Student: A cysteine sits among the strands at this site on the target, an HTH LytTR-type domain-containing protein.

The target sequence is: MRTVLKATCGKHSKEISVSQITHFVAEDKYVIAYYPDGVLVLNETLKALEAELADEFIRAHRKALVRRSLISMFKTRPDDSQAGEVLLLGTENWIPVSRSHSAQIKSAMGA

The starting minibinder, of 65 residues, is: NALENFMASQVIRFGSRELYRIFRRAMRIMRGEEPHLSPKERKETVRELLREFIKTVPELEKAEQ

Computed backbone of the complex, before any changes:
């Protein structure tokens, strides 16, 4: 299981500790790992990252994987009470939560 | 694809959210995800985004001088 994510293009690379990653978002053929000071562009799948990092991250949407410990608020959509958004603590990002993932997101917020 | 690869490599090098924002918009336009843009507007917008991208990359800006 990785503790560091590495992005490489040609001779250039950048490494960021997994502990700094707040969430992953699939964009076209890339997966973007977000951290407070920037982003990494990865050539991996959300499916692979979800499987490897399941202890720390949970799937919120077909295109979004979020850090469990940062899930702070769940807000339902005005037009769909079974779908919503979550606020990731320490970010200004509301991440969409699909209907099929809402129950597990609410459970991960649990207490 | 060559333009996309270039932009992706610079976002990887610097990890900049500003570079990523420009890159993301360029990707969306090249994929046709902004259908309100005419073919002319598409080309012009991509050119403007590339220019903005190059100005935002410090090393490329130095190399151009």
């Amino acid at each position: 299981m990785r503790t560091v994510l590495k992005a490489t293009c040609g001779k250039h690379s950048k490494e960021i500790s997994v502990s700094q990653i707040t969430h992953f978002v699939a964009e076209d053929k890339y997966v973007i790992a977000y951290y407070p000071d920037g982003v990494l562009v990865l050539n991996e799948t959300l499916k692979a990252l979800e499987a490897e990092l399941a202890d720390e991250f949970i799937r919120a949407h077909r295109k979004a994987l979020v850090r469990r410990s940062l899930i702070s608020m769940f807000k339902t959509r005005p037009d769909d009470s079974q779908a919503g958004e979550v606020l990731l603590l320490g970010t200004e990002n509301w991440i969409p939560v699909s209907r099929s993932h809402s129950a597990q997101i609410k459970s991960a917020m649990g207490a | 694809n060559a333009l996309e690869n270039f932009m992706a490599s610079q976002v990887i090098r610097f990890g900049s959210r500003e570079l990523y924002r420009i890159f993301r918009r360029a990707m969306r336009i090249m994929r046709g995800e902004e259908p309100h843009l005419s073919p002319k507007e598409r080309k012009e917008t991509v050119r403007e985004l590339l220019r903005e991208f190059i100005k935002t990359v410090p090393e490329l800006e130095k190399a151009e001088q």

How do they meet?

Tutor: The binder's first helix lies against that cysteine, target C9, and target V41. Binder G15, in a loop, makes a backbone hydrogen bond with target V39, and the second helix reaches the target's Y30, I32, E27 and D28. All structures and outcomes here come from a model's assessment of each predicted interface, not from measurement.

Student: What does the binder mutation F14W do?

Tutor: It ranks about the same and is not kept. Either ring at this first-helix position only grazes target K14.

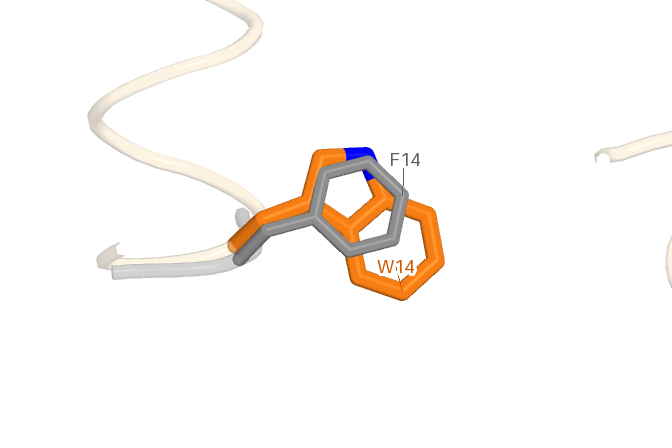
F14W, with the old side chain gray and the new one orange; target residues, blue in close-ups, are too distant to appear. Dashes in these pictures mark polar contacts in a single prediction; the text goes by what most predictions agree on, which may be fewer bonds.

Student: And I12M/R13Q, in the same helix?

Tutor: That candidate ranks lower. I12 nestles against target A7, C9 and V41, and R13 against target H12. The mutant cannot be placed reliably, and neither mutation can be blamed alone.

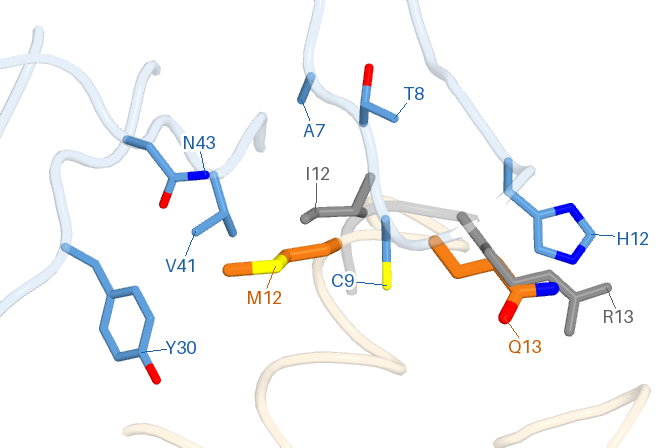
I12M/R13Q with target A7, C9, H12 and V41.

Student: What about N5Y?

Tutor: It ranks higher and becomes the best design so far. N5, in the first helix, has no stable contact. Tyrosine rests on target C9 and hydrogen-bonds to the backbone of target G10, so its longer reach probably explains the gain.

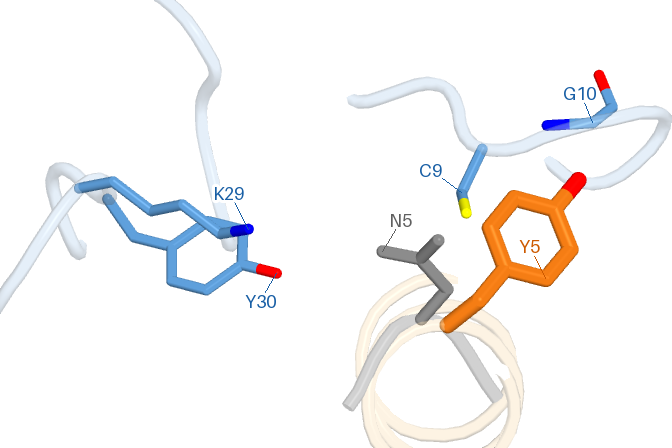
N5Y with target C9, G10, K29 and Y30.

Student: Carrying Y5 forward, how does R24L fare?

Tutor: It is expected to hurt. Leucine still touches target E27 from the second helix, but cannot form arginine's salt bridge to it. That loss is not necessarily the cause, though.

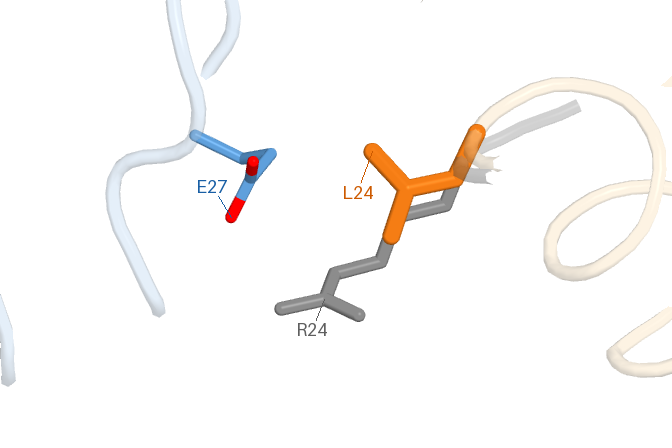
R24L beside target E27.

Student: And Y20L, one turn away?

Tutor: Lower in the ranking. Both side chains contact target I32 and V39, though leucine may cover them less fully than a ring. Elsewhere, binder R24 gains a hydrogen bond to target Y34, while binder I12 loses touch with target S13.

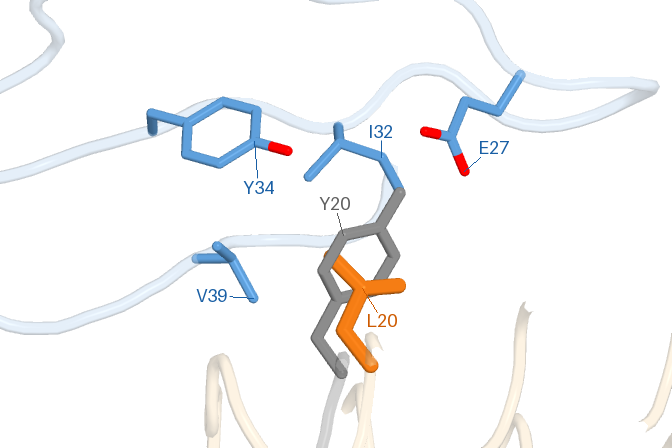
Y20L with target E27, I32, Y34 and V39.

Student: What happens with R17T?

Tutor: It ranks lower. From the second helix, R17 hydrogen-bonds to the backbone of target Y35 and G38 and lies along target G38 and V39. Threonine merely touches G38, presumably being too short to make those bonds.

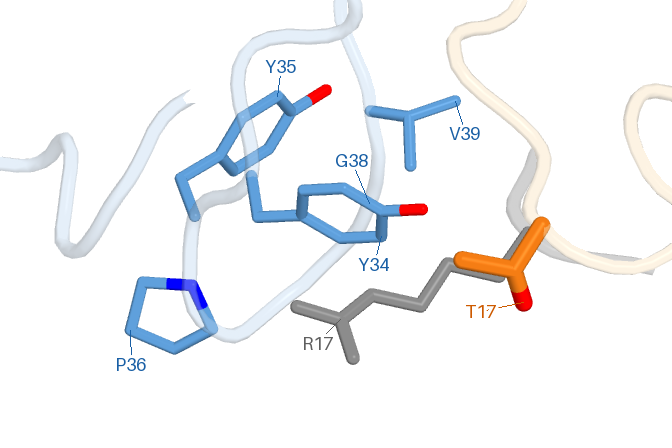
R17T with target Y35, G38 and V39.

Student: How about R24A?

Tutor: The ranking is essentially unchanged, and R24 stays. Alanine has no lasting target contact, so the salt bridge to target E27 looks dispensable. The contacts leave unexplained why leucine does worse.

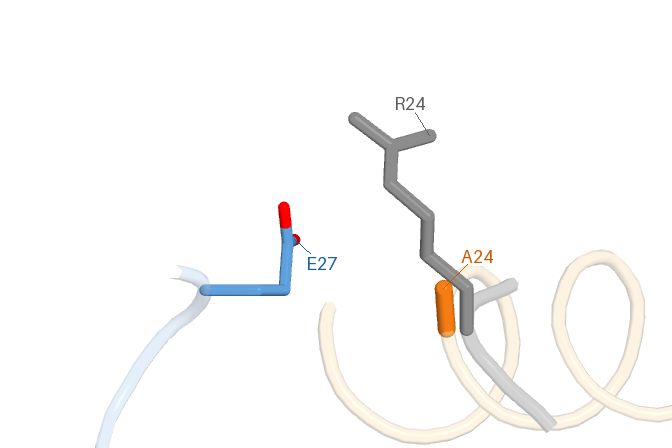
R24A beside target E27.

Student: And R17E?

Tutor: This mutation is expected to hurt. Glutamate touches target V39 but loses both hydrogen bonds to the backbone. Unlike arginine, it cannot donate to carbonyls, which may be why.

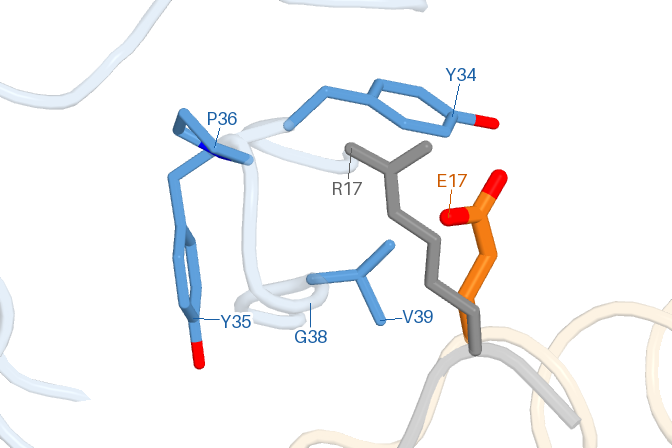
R17E with target Y35, G38 and V39.

Student: What does R17H/F23W give?

Tutor: A lower-ranked candidate. Histidine hydrogen-bonds to the backbone of target Y35, P36 and G38, and tryptophan, in the second helix, meets target Y30 as phenylalanine does. However, binder E4 loses its hydrogen bond to target Y30, and binder Y5 loses target C9 and G10. Those first-helix losses may matter, but cannot be assigned to either mutation.

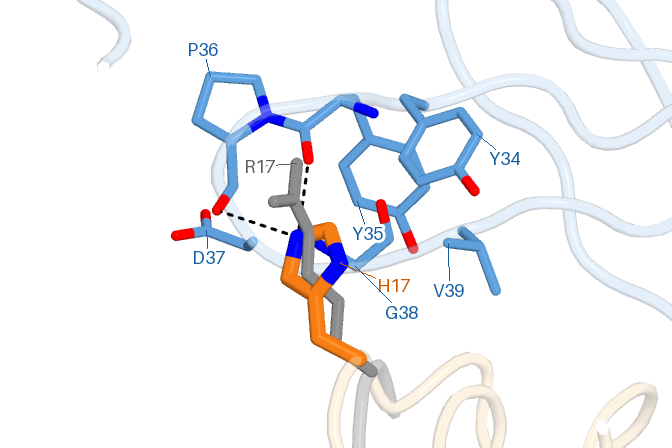
R17H with target Y35, P36, D37 and G38.

Student: What about S9V, in the first helix?

Tutor: It ranks lower. Serine sits against target C9, whereas valine leaves the binder's placement uncertain. Perhaps a branched side chain crowds this spot.

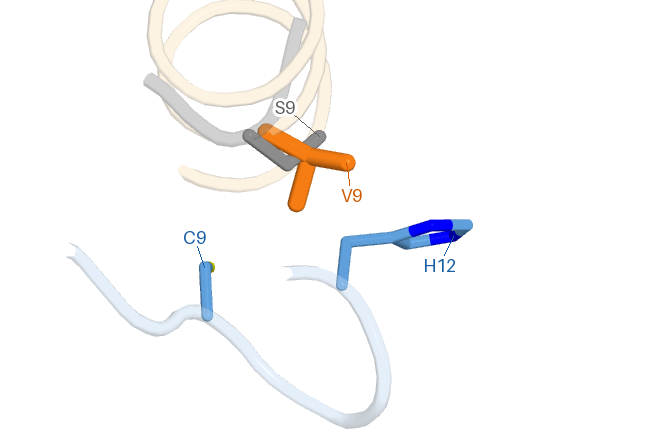
S9V with target C9 and H12.

Student: And R13L?

Tutor: Leucine is expected to hurt here. It leans on target H12 just as arginine does, so the contacts offer no explanation.

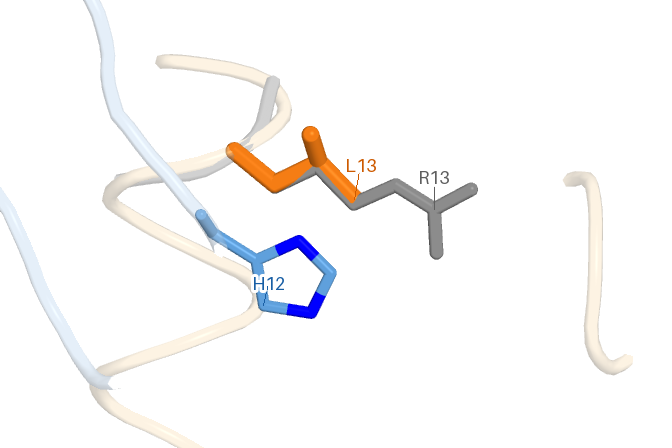
R13L beside target H12.

Student: How does V11K compare?

Tutor: It ranks far lower. V11, in the first helix, touches target V41, and the lysine variant has no dependable docked position. A long, charged side chain probably suits that nonpolar surface poorly.

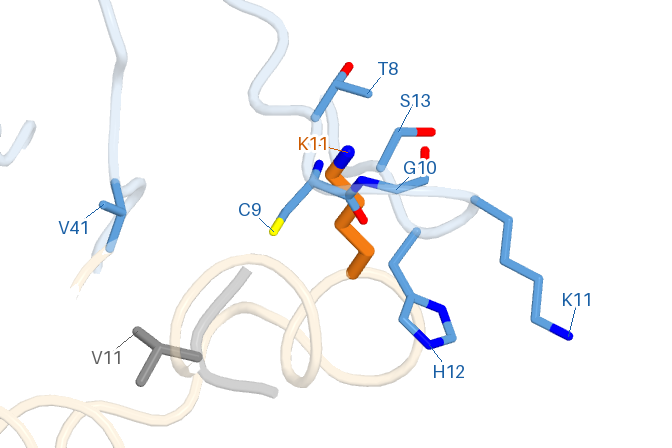
V11K laid onto the earlier design's pose, with target C9, H12, S13 and V41.

Student: What about A8L/F23M?

Tutor: The pair ranks far higher, joining Y5 in the best design so far. A8, in the first helix, only brushes target Y30, while leucine spans target C9, Y30 and V41. Methionine keeps little of F23's contact with target Y30. Binder Y20 adds a hydrogen bond to target E27 and binder R24 a salt bridge to target D28, while binder V11 leaves target V41. Leucine filling a hydrophobic gap is a plausible reason, but neither mutation is assessed alone.

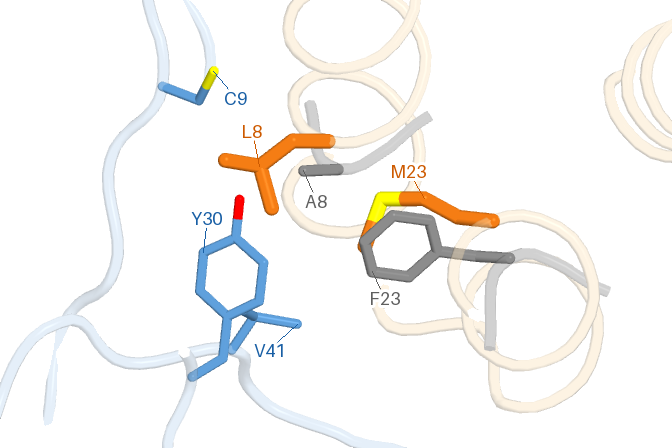
A8L/F23M with target C9, Y30 and V41.

Student: From that design, what does I12E/R24Q do?

Tutor: It is expected to hurt greatly. I12 fits against target A7, T8, C9 and S13, and R24 meets target E27 and D28; the mutant yields no trustworthy arrangement. Since position 24 tolerates alanine in an earlier design, burying a charge at 12 is the likelier problem, though that is an inference.

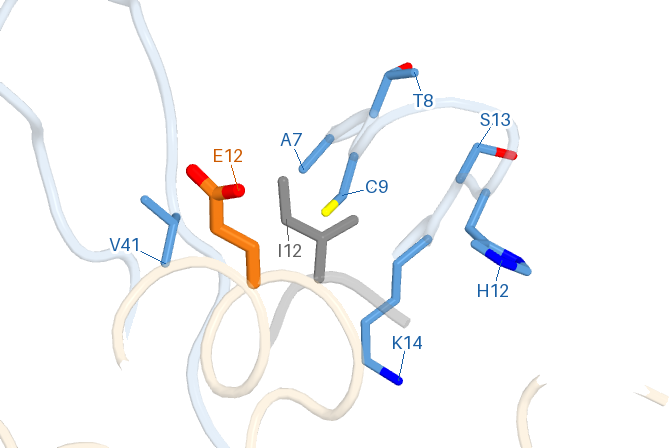
I12E with target A7, T8, C9 and S13.

Student: And L8F?

Tutor: Phenylalanine ranks lower. It contacts the same target C9, Y30 and V41, but binder E4 loses its bonds to target K29 and Y30, and binder R31 its snug fit against target D28. Binder R24 does regain a salt bridge to target E27. The bulkier ring may nudge the helices out of position.

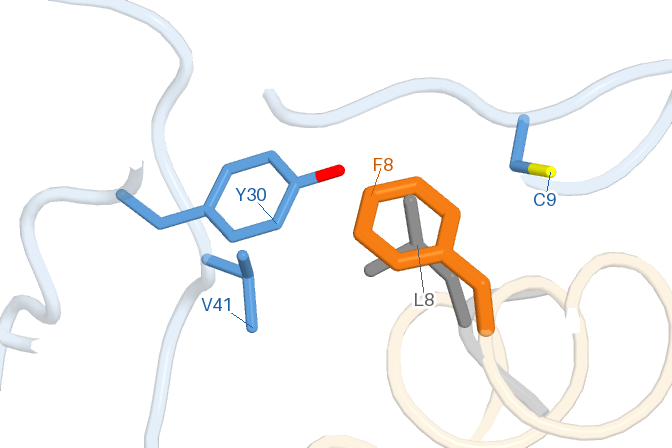
L8F with target C9, Y30 and V41.

Student: What is the outcome for Y20I?

Tutor: It ranks far lower. Tyrosine covers target I32 and V39 and hydrogen-bonds to target E27; with isoleucine, the model cannot settle on a complex. As with leucine, a smaller aliphatic group seems a poor substitute for the ring.

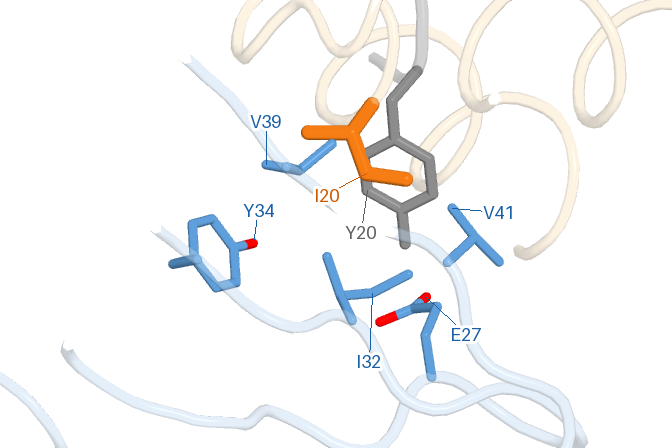
Y20I with target E27, I32, Y34 and V39.

Student: And T56I, in the third helix?

Tutor: It is expected to help, and is kept. Neither residue makes a consistent target contact, so the interface does not explain it. Isoleucine might stabilize the binder's own fold.

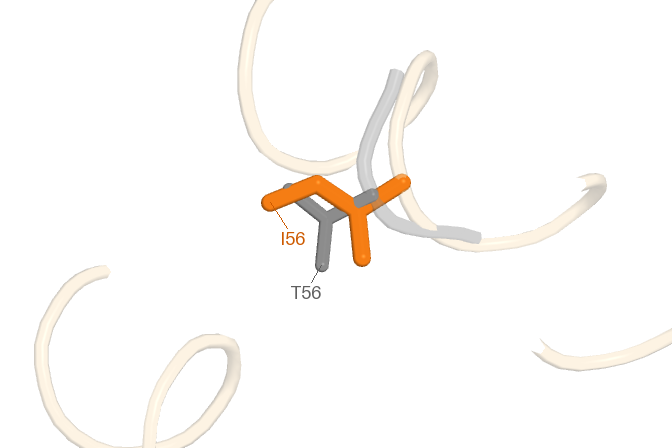
T56I, with no target residue near enough to draw.

Student: Which design comes out best overall?

Tutor: N5Y/A8L/F23M/T56I, which ranks far higher than the start and has a confidently predicted interface.

Its sequence is: NALEYFMLSQVIRFGSRELYRIMRRAMRIMRGEEPHLSPKERKETVRELLREFIKIVPELEKAEQ

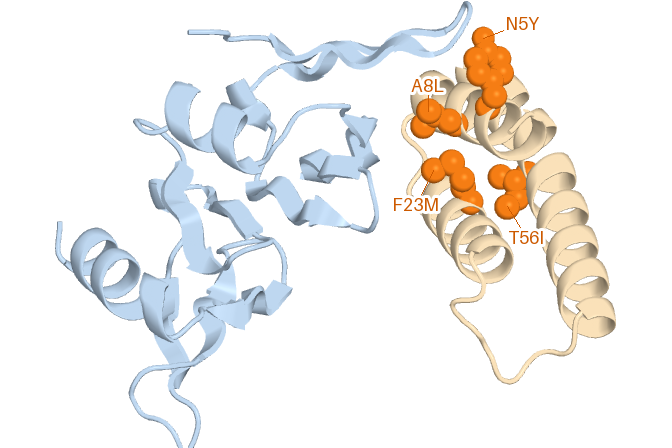
The final complex, with the target pale blue, the binder pale orange and the side chains from N5Y/A8L/F23M/T56I as orange spheres.

Student: So what does this target want from a binder?

Tutor: The predictions favor a first helix fitted closely around target C9: tyrosine at 5, leucine at 8 (assessed together with methionine at 23), a small serine at 9 and isoleucine at 12. They also favor arginine at 13 and, away from the interface, isoleucine at 56.

In the second helix, they favor arginine at 17, reaching the target's backbone, and tyrosine at 20, over target I32 and V39. Binder G15 pairs with the target's backbone, and binder E4 and R31 form salt bridges with target K29 and D28, respectively, though no candidate varies those three.

For predicted binding, avoid lysine at 11 and probably charge at 12, valine at 9, phenylalanine at 8, threonine or glutamate at 17, and aliphatic replacements at 20. Position 24 accepts alanine, but leucine is disfavored both there and at 13.